# Mutating a minibinder against A-type ATP synthase subunit F

A phenylalanine stands out on this face of archaeal A-type ATP synthase subunit F, projecting from a helix next to a sheet lined with isoleucine and valine. The starting design, an 85-residue minibinder, laid two helices across that surface. Nothing here was measured experimentally: both the structures and the binding effects were computed.

Target sequence: MSLEIAVIGDDDFTLGFKLAGVKKSFDIKKTGIREAIANKDIGILIANDKDVQALPPHMQEQVRNSVSPVAVVISEDGGAEENLRKLIKKSIGVDLKK

Starting binder: SSMSKEERIKELIRILKKIALFAEATIEELEKKEAKIQAIEKDDSLSDKEKAKKIKEIRKVMEELVEALDWIAKVDKEVIEAYLN

Predicted complex (target, then binder):
Amino acid sequence: MSLEIAVIGDDDFTLGFKLAGVKKSFDIKKTGIREAIANKDIGILIANDKDVQALPPHMQEQVRNSVSPVAVVISEDGGAEENLRKLIKKSIGVDLKK
Amino acid sequence: SSMSKEERIKELIRILKKIALFAEATIEELEKKEAKIQAIEKDDSLSDKEKAKKIKEIRKVMEELVEALDWIAKVDKEVIEAYLN
């Protein structure tokens, strides 16, 4: 496996990714985003936008511009769950039809 | 068997919601990387050699993002199958 995905956040944020199979997780209360971004074993770091926005502006830019790992920043401002299901079908092509 | 069908569906939605948000953010990051490549191609302050090097580095990152989308597709299928039989 050449792709290494990690997630950083509080327990509620990281649990869903762990259940989906993300093997590396960091508790935001114990590990800062700067420390996680410095980890050379990670290709992609999933982060919560609220945690990024809590950083000083220069660090926010550093995170968003990181390339090793690349930071994929998620906002949990959501549309309805139904809209997310439709997006999943469009983006990934998974057909739930029996 | 200890979890009801309704509870399994709720947990499925919770997992798929997080994976969908990850997919959306990954696609947005790919779009940003493509825009950056276009900007580099138009940057007259860079030599052709400098442009090629910078674009190669960005495309390597984009390959990882595409691999993440492939991982997401696999996860969605596996998670859906696990919760729906």

Each mutant was made from, and compared with, the parent sequence, meaning the best design up to that point.

## 1. A25→V

Binder A25, in helix 1, only grazed target strand residues V72, V73 and I74. What A25→V produced was much weaker predicted binding. The mutant could not be placed reliably on the target. Probably the helix lay too close to the sheet to admit a branched side chain.

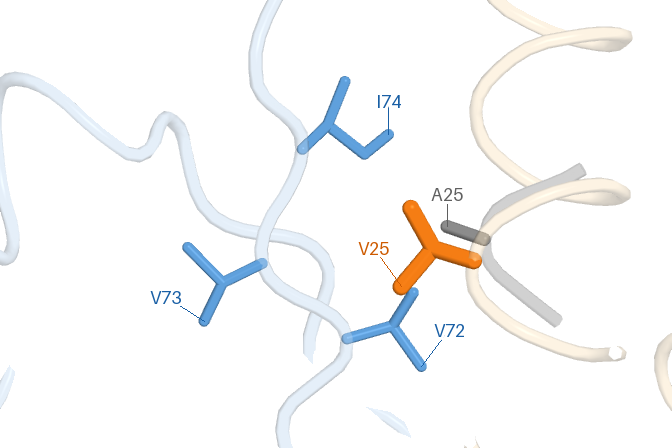
A25→V, with the old side chain in gray, the new one in orange and target V72, V73 and I74 in blue. These views use one predicted model apiece and draw its polar contacts as dashes; only those that persist from model to model count as bonds in the text.

## 2. V61→Y

In helix 2, binder V61 rested against target V67 and V70. V61→Y came out as a predicted regression from the parent sequence. No trustworthy bound arrangement emerged, perhaps because a tyrosine ring was too large for a spot where valines met.

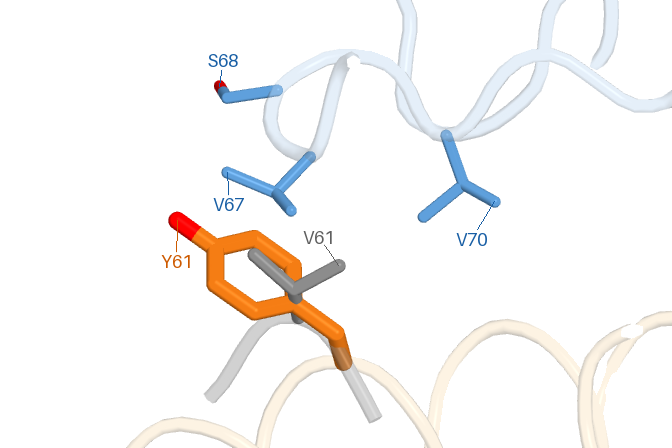
V61→Y beside target V67, S68 and V70.

## 3. L21→F

Binder L21, in helix 1, leaned on target I74. With L21→F applied, predicted binding was enhanced, and this mutant became the parent sequence. The ring kept I74 and also reached target E76, E81 and L84, while binder A25 settled against I74. The broader side chain may have better filled the space between strand, loop and helix.

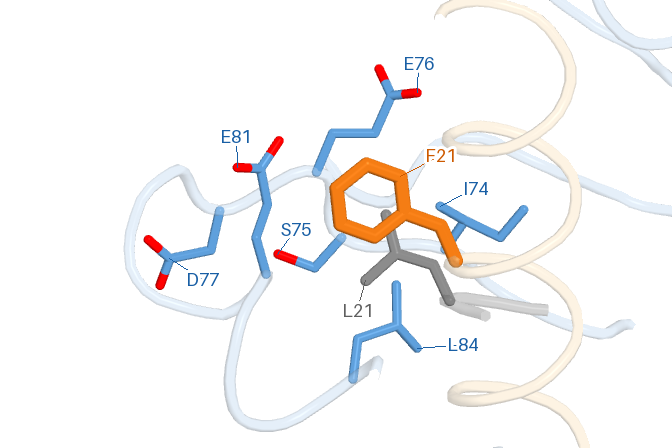
L21→F among target I74, E76, E81 and L84.

## 4. I19→Y

Binder I19, in helix 1, lay against target F17 and A20. Under I19→Y, modelled binding was better, and the mutation was carried forward. Tyrosine retained both contacts and added a hydrogen bond to the F17 backbone. Elsewhere, binder E24 met target A80 and binder W71 met target G21. Tyrosine likely suited the spot by combining a ring for packing with the ability to satisfy a polar backbone group.

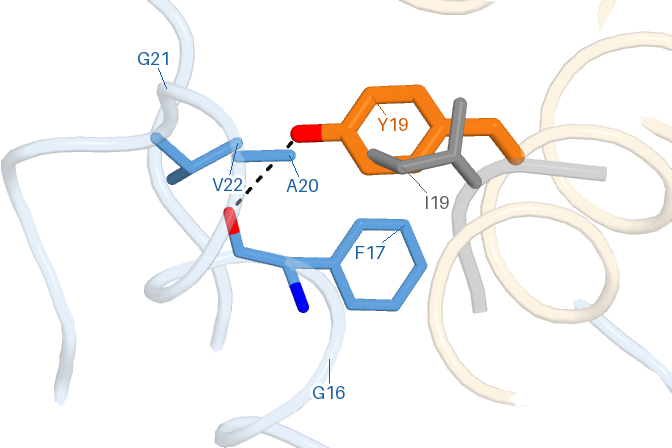
I19→Y with target G16, F17, A20, G21 and V22.

## 5. A73→E

Binder A73, in helix 2, had no lasting contact with the target. The calculations estimated that A73→E boosted binding, so it joined the parent sequence. Glutamate found no regular partner either, and binder L65 lost its contact with target V70. The contacts did not explain the gain.

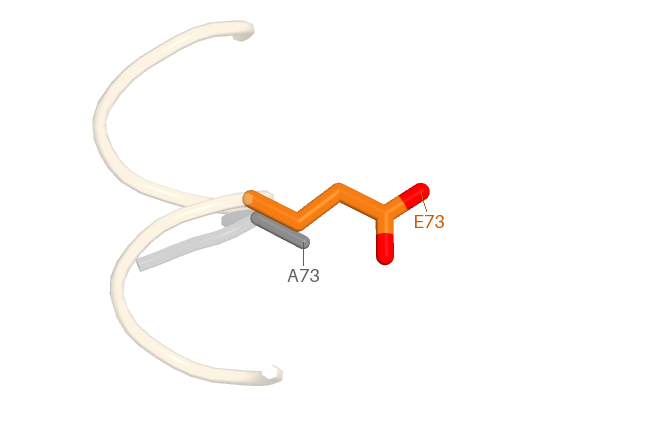
A73→E, with no target residue near enough to draw.

## 6. K18→I

Binder K18, in helix 1, ran along target F13, G16 and F17 and formed a salt bridge with target E76. Predicted binding was essentially unaffected by K18→I, and lysine stayed.

Isoleucine held F13 and F17 but gave up the salt bridge, and the binder shifted. Its R14 gained a hydrogen bond to the backbone of target D12, its I15 moved from target L19 and A20 to G16, and its K17 left target L84. These gains and losses may have cancelled.

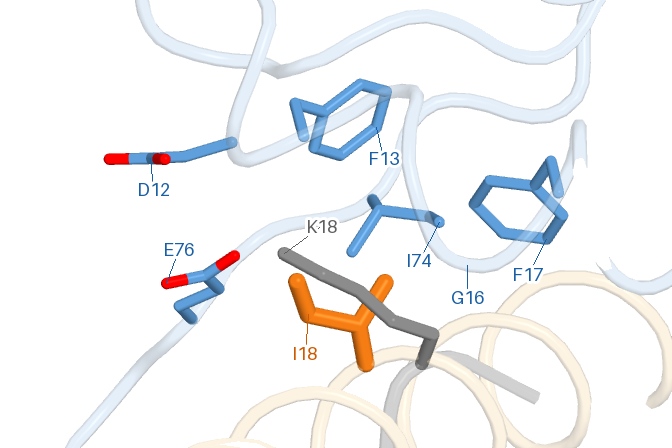
K18→I near target F13, G16, F17 and E76.

## 7. V66→K

Binder V66, in helix 2, made no consistent contact with the target. V66→K produced about the same predicted binding and was not kept. Lysine also stayed clear of the interface, which probably made its charge tolerable, although binder V75 lost touch with target A20.

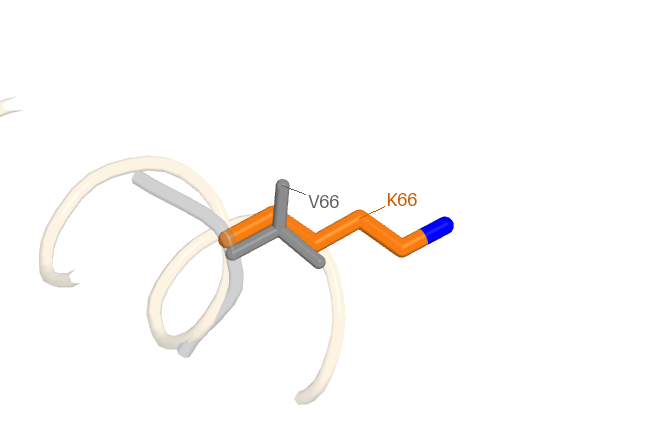
V66→K, with no target residue in drawing range.

## 8. Q38→K

Binder Q38 sat late in helix 1 without a regular partner on the target. For Q38→K, the prediction was no real change from the parent sequence, which kept its glutamine. Lysine did not engage the target either, and both side chains generally suit an exposed helix.

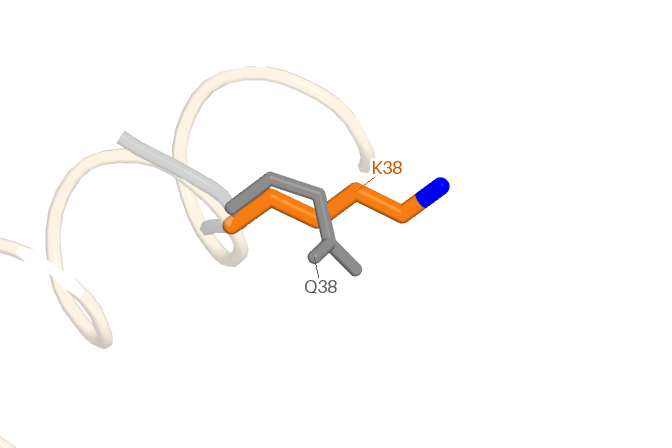
Q38→K, with no target residue close enough to show.

## 9. A68→M

Binder A68, in helix 2, brushed target L3 and I44. With A68→M applied, predicted binding was sharply reduced, and no convincing complex was found. As at binder position 25, an alanine with only light contacts may have marked a close approach to the target, with little room for anything longer.

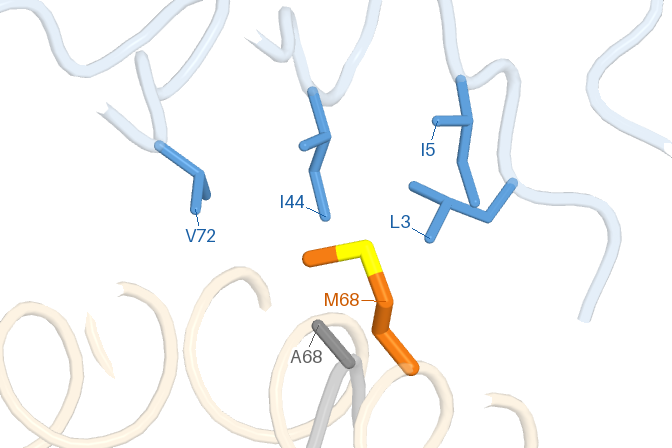
A68→M facing target L3, I5, I44 and V72.

## 10. F22→I and I80→M

Binder F22, in helix 1, nestled among target I5, F17, I44, I46 and V72, while binder I80, in helix 2, touched target L87 and S91. Under F22→I and I80→M together, modelled binding was far worse, with no dependable placement of the binder. Removing a ring from that hydrophobic pocket was the likelier cause, but neither mutation was tested alone.

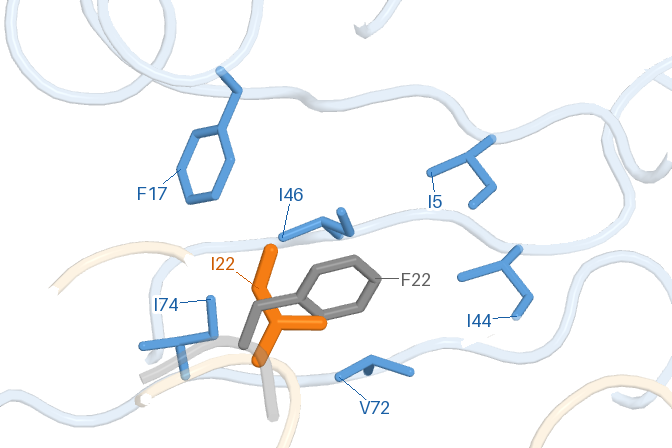
F22→I surrounded by target I5, F17, I44, I46 and V72.

## 11. K18→F and A20→W

In helix 1, binder K18 contacted target F13, G16, F17 and E76, and binder A20 just reached target A80 and L84. The calculations estimated that K18→F with A20→W greatly diminished binding, and the bound geometry was too uncertain to read. The earlier isoleucine mutant suggested that lysine itself was dispensable, so crowding by either new ring, or both, seemed plausible.

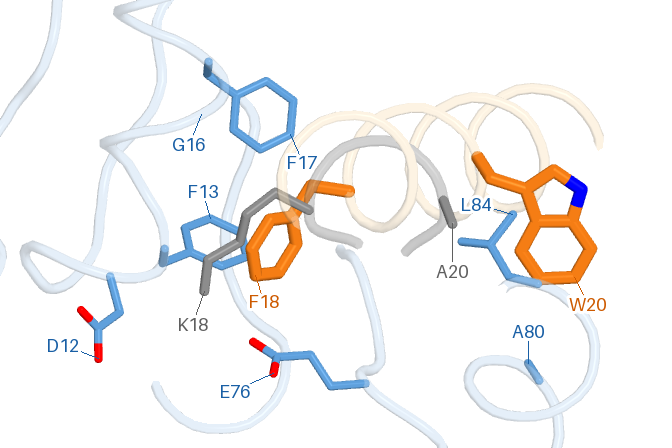
K18→F and A20→W with target F13, F17, E76, A80 and L84.

## 12. I15→L

Binder I15, in helix 1, covered target L19 and A20. Predicted binding was about the same after I15→L, so the parent sequence stood. Leucine kept only L19. Binder Y19 moved its hydrogen bond to the backbone of target G16, and binder K18 and F22 lost target F13 and I5, respectively. The interface apparently absorbed a change of shape between similar hydrophobic residues.

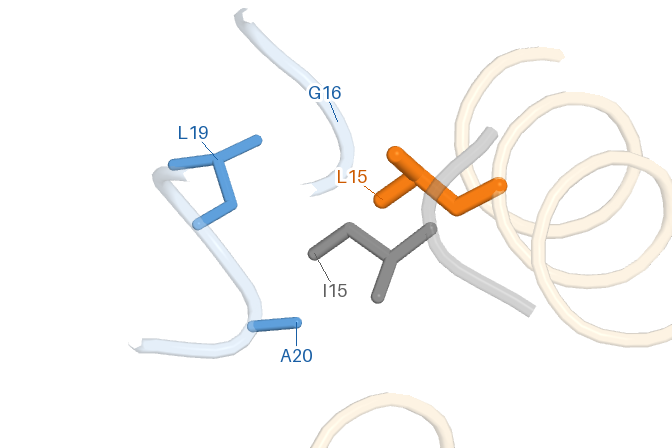
I15→L next to target G16, L19 and A20.

## 13. L12→N

Binder L12, in helix 1, made only glancing contact with target I92. L12→N produced far weaker predicted binding. Asparagine had no stable partner, binder I15 and V75 lost target A20, and binder K17 lost target L84, although binder E29 and L65 picked up target V70. Asparagine is polar and a poor helix former, so it may have unsettled the helix that positioned the neighbouring interface residues.

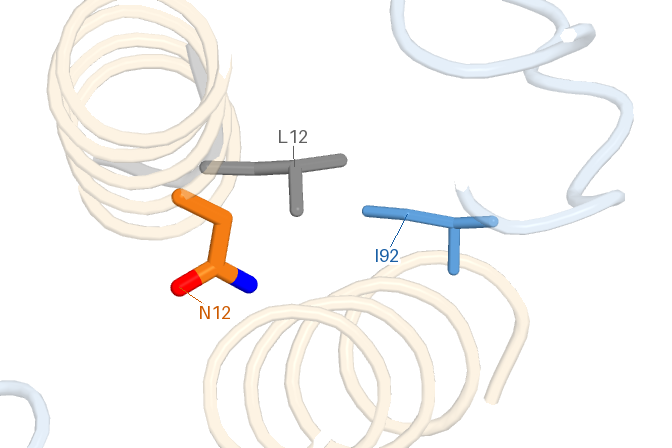
L12→N near target I92.

## 14. E64→R

Binder E64, in helix 2, skimmed target M1, L3, G43, I44 and V70. E64→R was predicted to be level with the parent sequence and was not adopted. Arginine lay against target L3, G43 and I44 and hydrogen-bonded to the backbones of G43 and V67. The cost of immobilizing and partly burying a long, charged side chain may have offset those contacts.

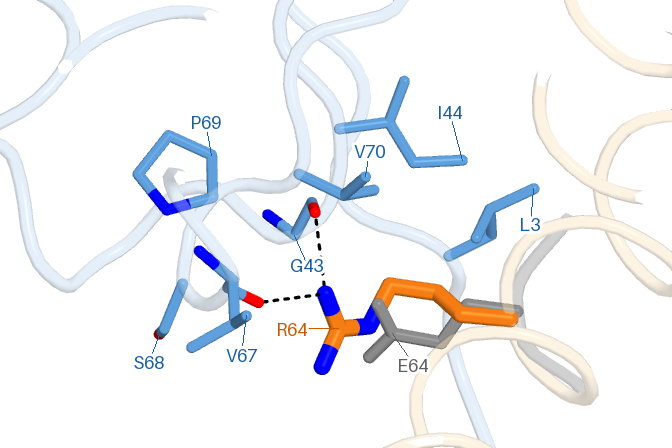
E64→R with target L3, G43, I44, V67 and V70.

## 15. F21→K

In the parent sequence, binder F21 now sat against target I74, E76 and A80. With F21→K applied, predicted binding fell steeply. Lysine still touched I74 and hydrogen-bonded to the E76 backbone, but binder K18 lost its salt bridge to E76, and binder I15 and V75 lost target A20. A positive charge probably fitted poorly in this partly hydrophobic spot beside another lysine.

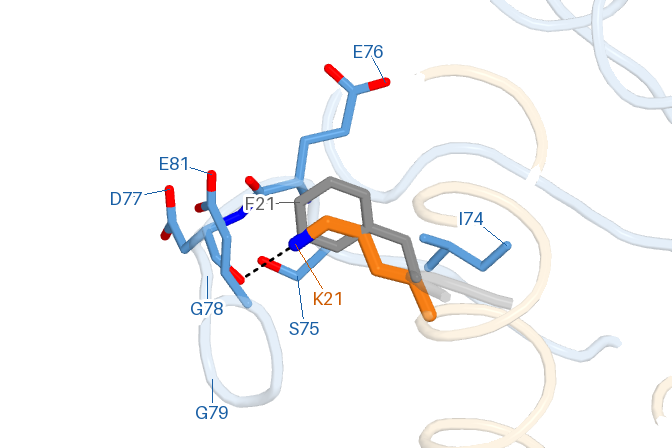
F21→K alongside target I74, S75, E76, D77 and E81.

## 16. F21→L and D76→T

Binder F21 contacted target I74, E76 and A80, and binder D76, in helix 2, touched target L87. Under F21→L and D76→T, modelled binding was roughly unchanged, and neither was kept. Leucine held target I74 and E76, threonine had no persistent contact, and binder I15 and Y19 gained contacts with target G16.

Phenylalanine had earlier outperformed leucine, so either D76→T compensated or the ring mattered less in the newer parent sequence. This pair could not separate the two explanations.

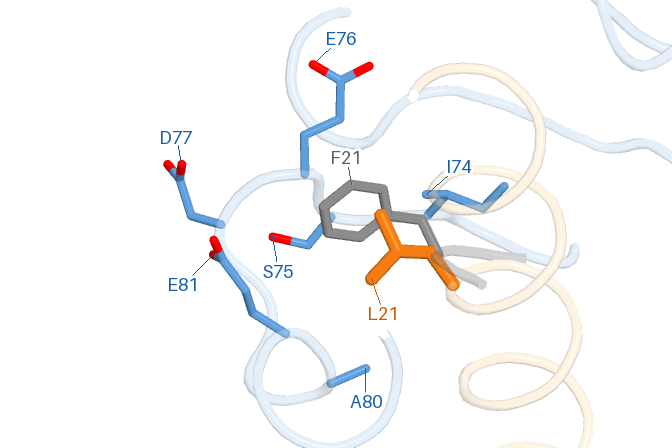
F21→L near target I74, E76, A80 and E81.

## 17. K17→V and E64→I

Binder K17, in helix 1, lay against target E81 and L84, forming a salt bridge with E81. Binder E64 lightly touched the patch around target I44 and V70. The calculations estimated that K17→V with E64→I boosted binding, and both entered the parent sequence.

Valine met target R85 and I88, while isoleucine settled onto target I44 and V70. Binder I9, I13 and A20 gained target V94, K89 and L84, respectively, and binder I80 and L84 lost target S91 and I92. Better nonpolar packing plausibly outweighed the lost salt bridge, though neither mutation could be credited alone.

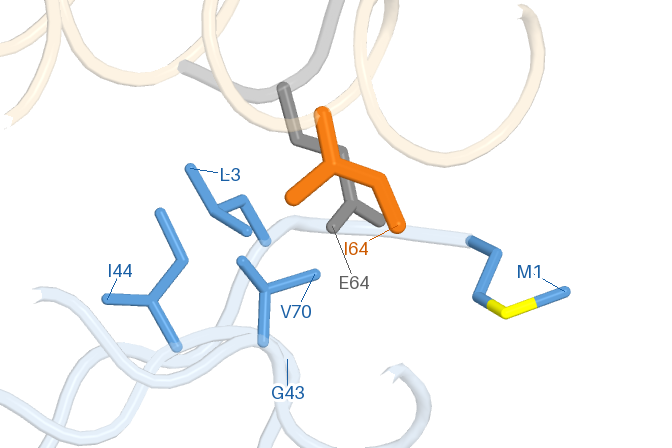
E64→I with target M1, L3, G43, I44 and V70.

## 18. I13→A

Binder I13, in helix 1, rested on target R85 and K89. Predicted binding was essentially unaffected by I13→A, and isoleucine stayed. Alanine kept only K89. Binder K5 and L84 gained target L96, binder I9 moved from target V94 to I92, and binder I80 lost I92. This edge of the interface seemed able to repack around a smaller residue.

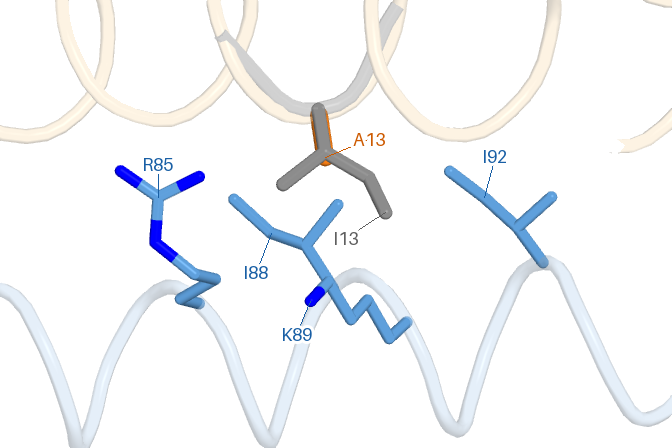
I13→A beside target R85, I88, K89 and I92.

## The final design and what the target wants

The best design was mutant 17, which carried K17→V, I19→Y, L21→F, E64→I and A73→E. Its predicted binding was far better than that of the starting design, and its interface was modelled with confidence.

Final binder: SSMSKEERIKELIRILVKYAFFAEATIEELEKKEAKIQAIEKDDSLSDKEKAKKIKEIRKVMEILVEALDWIEKVDKEVIEAYLN

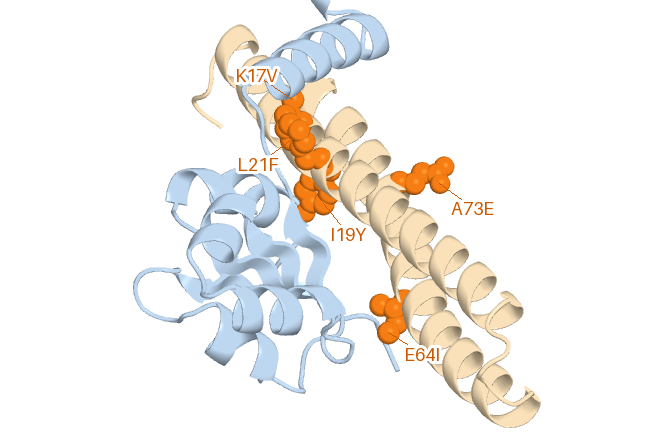
The whole final complex, with the target in pale blue, the binder in pale orange and side chains that differ from the start as orange spheres.

The predictions favored an aromatic core on binder helix 1: F22 in the pocket between target F17 and the sheet, Y19 against F17 with a hydrogen bond to the target backbone, and a hydrophobic residue at 21 over target I74. Phenylalanine was retained at 21, although leucine matched it in one double mutant.

Around that core they favored aliphatic side chains, with binder V61 against target V67 and V70, isoleucine or leucine at 15, and V17 and I64, which were tested only together. Binder W71, never mutated, covered target I5, G21 and V22. Glutamate was preferred at binder position 73 for no evident structural reason, while positions 13, 18, 38 and 66 each tolerated a substitution.

The predictions argued against enlarging binder A25, A68 or V61, placing lysine at 21, or replacing L12 with asparagine. They also disfavored F22→I combined with I80→M, and large rings at both 18 and 20. Overall, they favored a binder with rings at the center of the site and compact side chains where its helices passed close to the sheet.